Redesigning a small binder against a Pseudomonas protein, one change at a time

The target is a glutathione S-transferase protein from Pseudomonas, and the sequence used here may be only one domain of it.

Target sequence: MDQWIDWQATDLNKSWGYAFMSLVRHSVAHQDPDALAAGCRQWNRHMEILDRQLDATGAYVSGSEFSLADIPIGLSVNRWFETPLSHPDFPAVKAYYERLSERPGYRLHGRNGTP

Starting binder sequence: QLASYPGMSPKQRRRFLRLVSVAKSKGNKAMLRVLAFAFDDPYFSDDAYEYFLEALEEILEAEEEEEEEEEED

Both the structures and the verdicts below were computed, not measured: the effect of each sequence change was inferred from how a structure prediction model rated the interface.

The first candidate carried the mutation F37Q, on the binder's helix 2. In the starting design, F37 packed against the target's Q8 and P72. The predicted affinity showed no departure from the best design so far, which remained the starting design. Q37 was modelled hydrogen bonding to Q8 and packing on A9. A plausible reading is that the new polar contact made up for the lost aromatic packing.

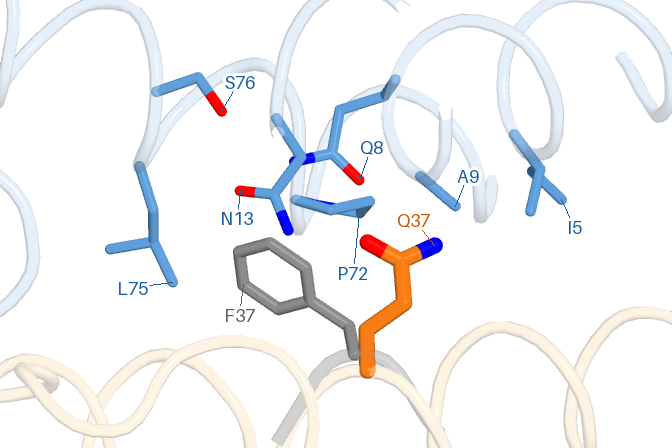
F37Q with the target's Q8, A9 and P72 among its neighbors; the old side chain is gray, the new one orange and the target's residues blue. Here and below, any dashes link polar atoms that lie close in one sampled model; the description keeps to bonds found in a majority of the models.

The next candidate carried S45A, in the loop between helices 2 and 3. S45 had only grazed the target's N112 and T114. Judged against the best design so far, the variant's predicted hold on the target was neither firmer nor looser, so the mutation was not kept. A45 still grazed T114, while the binder's D47 lost its hydrogen bonds to H109 and N112. Those bonds probably contributed little to the predicted affinity.

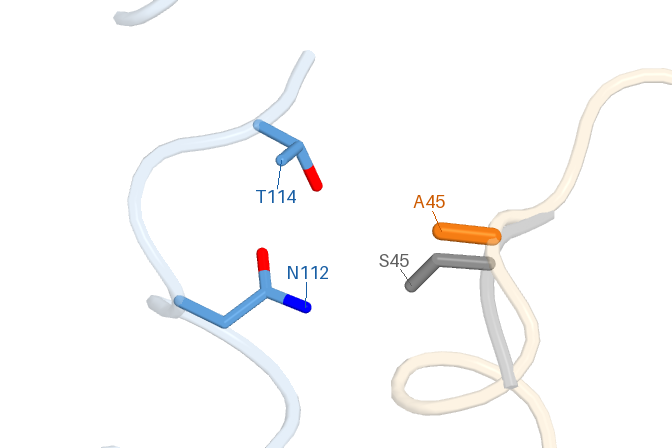
S45A beside the target's N112 and T114.

E58N was a mutation on helix 3, where the negatively charged E58 lay near the target's positive R103 but made only slight contact. Introduced into the binder, it gave a predicted affinity that was conserved, and the best design so far stayed as it was. N58 made no steady contact with the target. Since E58 had touched so little, there was probably little to lose.

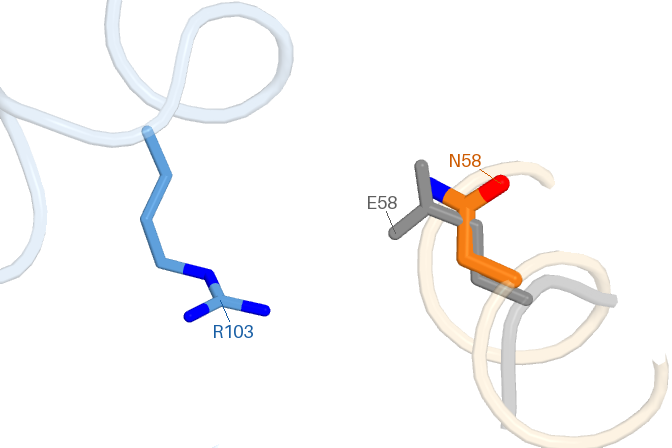
E58N beside the target's R103.

L56F changed another helix 3 residue, one whose side chain packed against the target's I71. Versus the best design so far, this candidate was predicted to be an equally good binder, and the mutation was not carried forward. F56 reached L68 as well as I71, and nearby binder residues gained contacts too: R33 with D6, A55 with F66, and I59 with I71. The contacts do not explain why these additions brought no predicted gain.

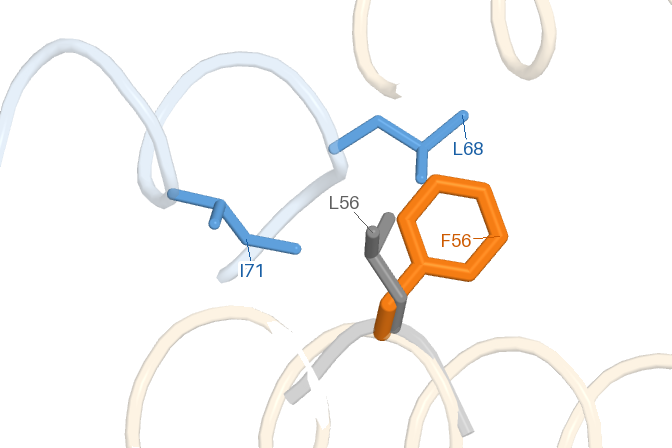
L56F beside the target's L68 and I71.

A30D placed a negative charge on helix 2, where the small A30 had brushed against the target's M1, D2, I5 and L68. The predicted affinity was an improvement over the best design so far, and A30D was carried forward. The D30 side chain was modelled hydrogen bonding to the backbone of D2 and packing on M1 and I5, although the binder's R33 lost its salt bridge with D2. The likely benefit is the new hydrogen bond, made to the backbone of a residue whose own side chain is also negative.

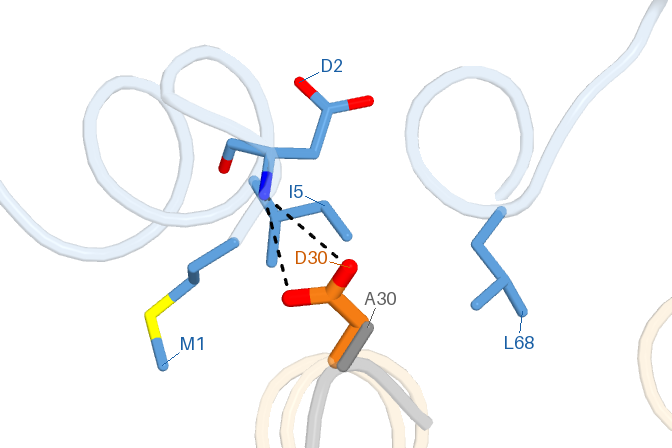
A30D beside the target's M1, D2, I5 and L68.

M31R also fell on helix 2. M31 packed its flexible, greasy side chain on the target's L68. Judged against the best design so far, the variant's predicted hold on the target was looser, and M31 was kept. R31 did no more than skim L68. A positive charge probably gains little beside a greasy leucine.

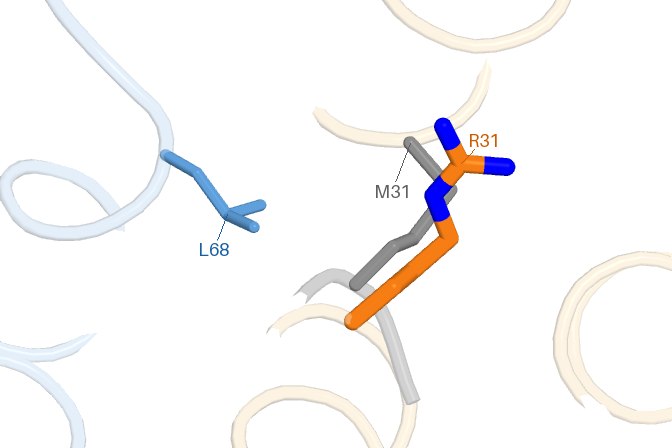
M31R beside the target's L68.

The next candidate combined two mutations, M31A on helix 2 and Y43G in the loop. M31 packed on L68, while Y43 packed on the target's W16, F20, M21 and R25. Introduced together, they gave a predicted affinity that was conserved, and neither was carried forward. A31 only grazed L68, and G43 lightly touched F20, R25, R79 and P115. The contacts do not explain how so much packing could go without a predicted cost, and the pair cannot show whether one change offset the other.

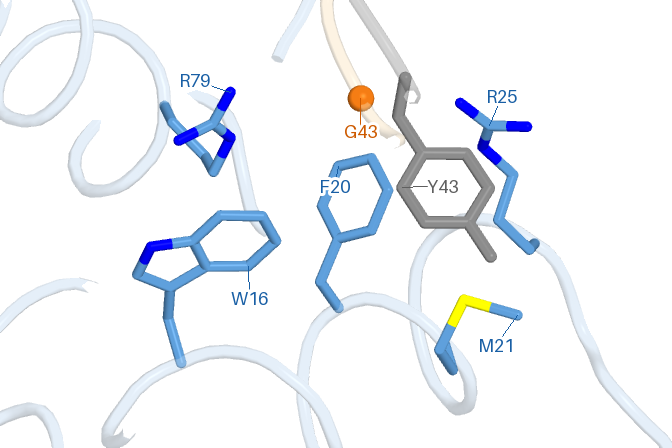
Y43G beside the target's W16, F20, M21, R25 and R79.

A55N was a helix 3 mutation at a small residue packed against the target's I71. Versus the best design so far, this candidate was probably the weaker binder by the model's estimate, and A55 was kept. N55 packed on F66 and I71 and hydrogen bonded to R103, while the binder's R33 gained packing on D6 and Y51 gained packing on I71. The probable cost was setting a polar group against greasy F66 and I71, which the added contacts did not repay.

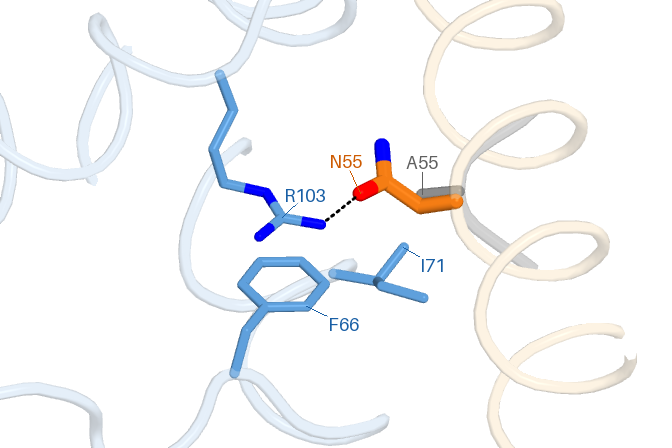
A55N beside the target's F66, I71 and R103.

Another candidate paired V34A on helix 2 with L56W on helix 3. V34 packed on the target's I5, L68 and P72, and L56 packed on I71. The predicted affinity was a large decline from the best design so far, and neither mutation was kept. The model could not place this binder on the target with confidence, so there are no new contacts to interpret. Lost packing at V34, excess bulk at W56 or both could be responsible; the pair does not separate them.

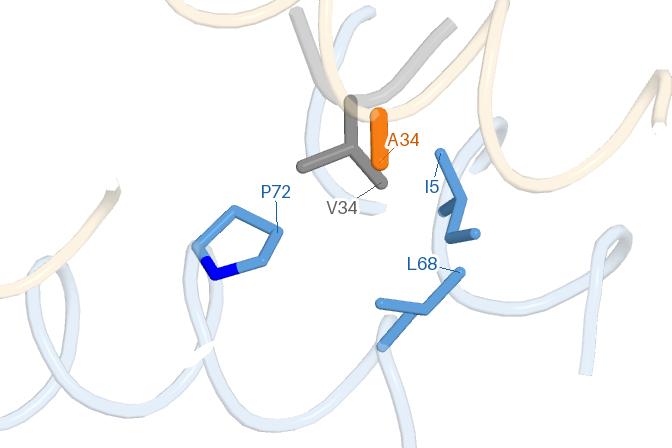
V34A beside the target's I5, L68 and P72.

Y51H changed an aromatic residue on helix 3. Y51 packed on the target's L75, G105, Y106, H109 and G110. Judged against the best design so far, the variant's predicted hold on the target was neither firmer nor looser, so Y51 stayed. H51 kept the packing on L75, Y106, H109 and G110 but not on G105, and the binder's Y43 lost its packing on R25. Histidine is also a flat aromatic ring, which may be why it could stand in here.

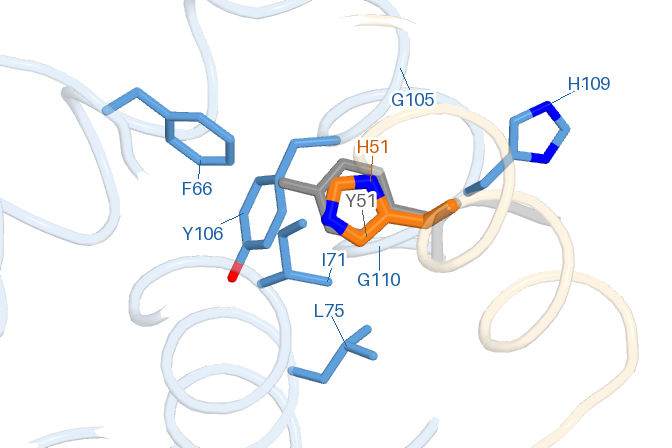
Y51H with the target's L75, Y106 and H109 among its neighbors.

Y51K tested the same position with a long, positively charged side chain in place of the ring that packed on L75, G105, Y106, H109 and G110. Introduced into the binder, it gave a predicted affinity that was severely compromised, and it was discarded. The model found no trustworthy placement for the complex, so the contacts of K51 cannot be read. Losing the aromatic ring and adding a charge are both likely contributors.

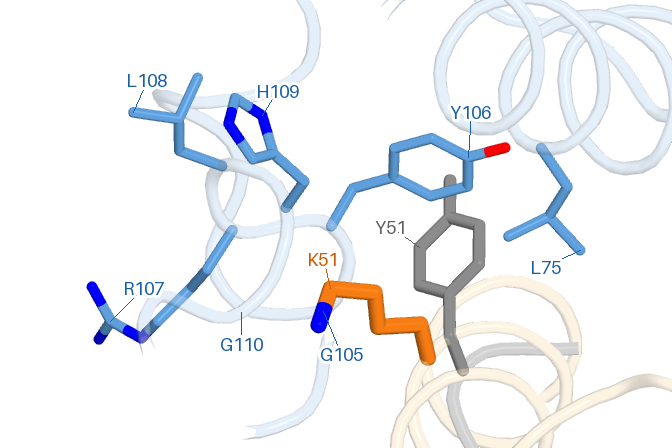
Y51K with the target's L75, Y106 and H109 among its neighbors.

D40G removed a charged side chain from the loop, where D40 made slight contact with the target's N13. Versus the best design so far, this candidate was predicted to be an equally good binder, and D40 was retained. G40 still touched N13 lightly. The aspartate side chain was probably contributing little.

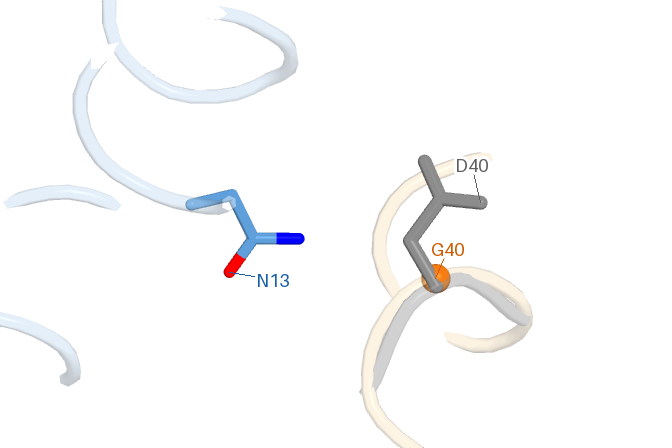
D40G beside the target's N13.

D47A fell near the start of helix 3, where D47 both packed on and hydrogen bonded to the target's H109 and N112. The predicted affinity showed no departure from the best design so far, and the mutation was not carried forward. A47 kept the packing on both residues without the hydrogen bonds. That packing may matter more than the bonds, which also disappeared without a predicted penalty in the S45A candidate.

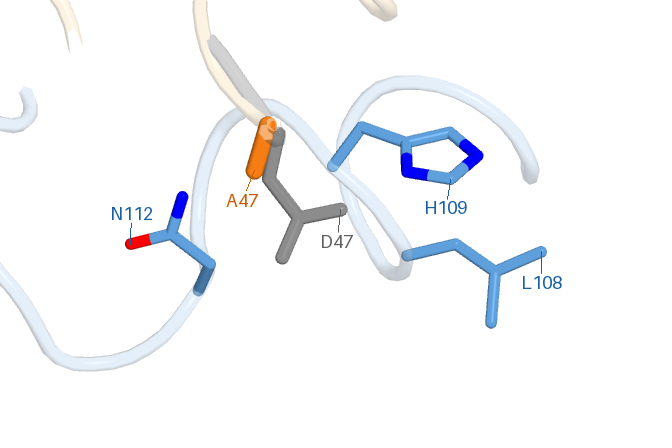
D47A beside the target's L108, H109 and N112.

The next candidate brought back F37Q together with a new mutation, Y51F. F37 packed on Q8 and P72, and Y51 on L75, G105, Y106, H109 and G110. Judged against the best design so far, the variant's predicted hold on the target was firmer, and both mutations were carried forward. Q37 packed on A9, while F51 kept all of the tyrosine's contacts and added I71. Elsewhere in the binder, A48 gained packing on L75 and A55 on F66. F37Q had been neutral by itself in the starting design, so Y51F is the likelier source of the gain, perhaps because a ring without a hydroxyl suits greasy I71 and L75. Y51F was not tested alone, however, so the credit remains unsettled.

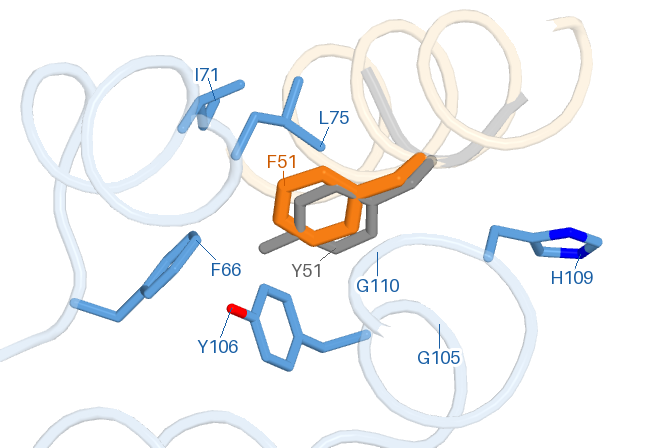
Y51F with the target's I71, L75, Y106 and H109 among its neighbors.

E54S shortened a charged helix 3 side chain that only brushed the target's G105 and H109. Introduced into the binder, it gave a predicted affinity that was conserved, and E54 was kept. S54 made no steady contact. As with E58, a side chain that did little was probably easy to replace.

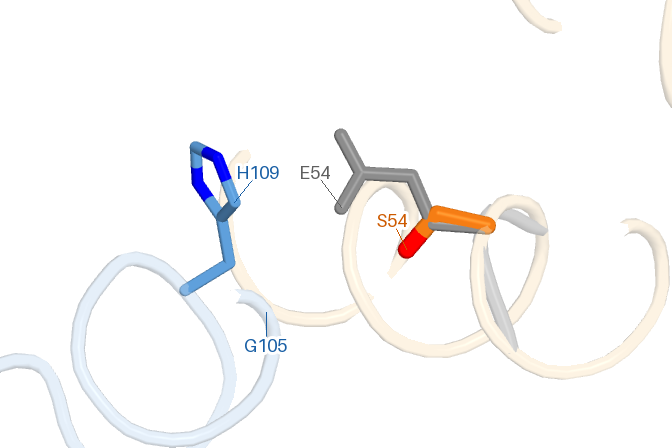
E54S beside the target's G105 and H109.

A55L returned to the small helix 3 residue, which by now packed on both F66 and I71. Versus the best design so far, this candidate was predicted to be a much weaker binder, and A55 was kept. L55 still packed on F66 and I71. On helix 2, D30 moved close to the like-charged D2 and lost its packing on M1, while R33 formed a salt bridge with D2. Leucine is greasy enough for this spot, so its extra bulk is the likelier problem.

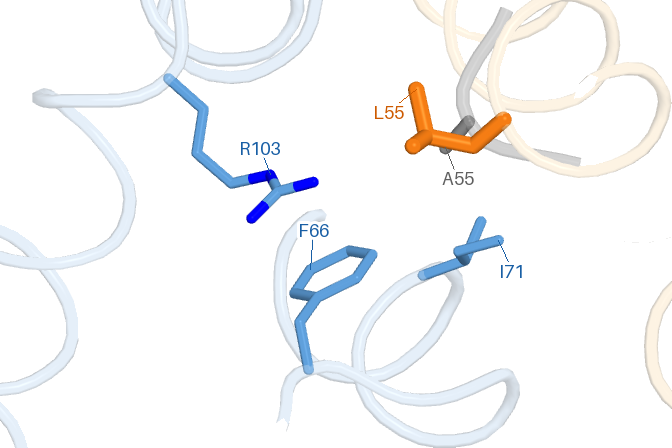
A55L beside the target's F66, I71 and R103.

F52A cut back a large helix 3 side chain that packed on the target's I71 and L75. The predicted affinity was an improvement over the best design so far, and F52A was carried forward. A52 merely grazed I71, and V34 lost its packing on P72, as did D41 on W16. In exchange, D30 gained packing on D2, R33 a hydrogen bond to the backbone of D2, and Q37 a hydrogen bond to D6. The smaller side chain may have allowed these polar contacts to form, but the contacts alone do not prove it.

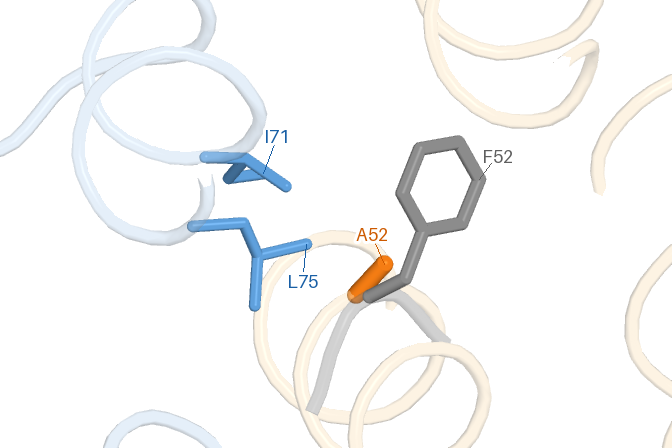
F52A beside the target's I71 and L75.

The next candidate joined Y43E in the loop to A48D on helix 3. Y43 packed on W16, F20, M21 and R25, and A48 packed on L75. Judged against the best design so far, the variant's predicted hold on the target was neither firmer nor looser, and neither mutation was kept. E43 packed on W16 and F20 and formed a salt bridge with R25, as opposite charges can. D48 still packed on L75, but R33 lost its hydrogen bond to the backbone of D2. The salt bridge may have offset the lost packing, though the pair cannot confirm it.

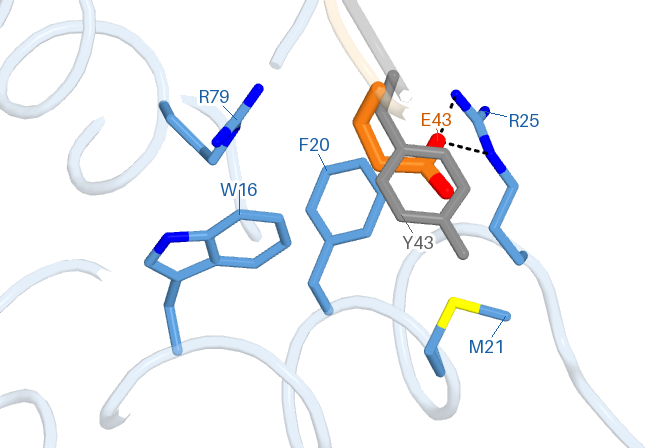
Y43E beside the target's W16, F20, M21, R25 and R79.

The best design overall was therefore the one carrying A30D, F37Q, Y51F and F52A, with a predicted affinity far better than that of the starting design.

Final binder sequence: QLASYPGMSPKQRRRFLRLVSVAKSKGNKDMLRVLAQAFDDPYFSDDAYEFALEALEEILEAEEEEEEEEEED

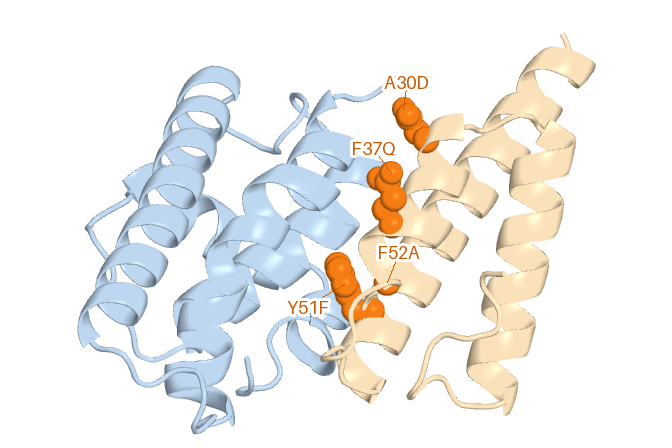
The whole final complex, with the target pale blue, the binder pale orange and the side chains that differ from the start shown as orange spheres.

What does this target want from a binder? The predictions favor a helix 2 that makes polar contacts at one end of the site and a helix 3 that lays a greasy, aromatic surface along the other. On helix 2, position 30 favors a short acidic side chain that can reach the backbone of D2. R33, never varied, pairs with D6 in the final model. Position 31 disfavors a positive charge beside L68, and position 37 accepts glutamine.

On helix 3, position 51 calls for an aromatic ring against L75, Y106 and H109: phenylalanine looks best, histidine is tolerated and lysine should be avoided. Position 55 should stay small and nonpolar, since both asparagine and leucine were predicted to hurt. Position 52 favors alanine over phenylalanine. Position 56 accepts leucine or phenylalanine against I71; tryptophan is doubtful, having been tried only alongside V34A, which is just as suspect.

Positions 40, 45, 47, 54 and 58 tolerated the changes tried and offer room for other design needs. Position 43 may be equally forgiving, but it was varied only in pairs. The broader lesson is to judge a contact by what happens when it changes: F52 packed well and was better replaced, while A55 looked modest and proved hard to improve.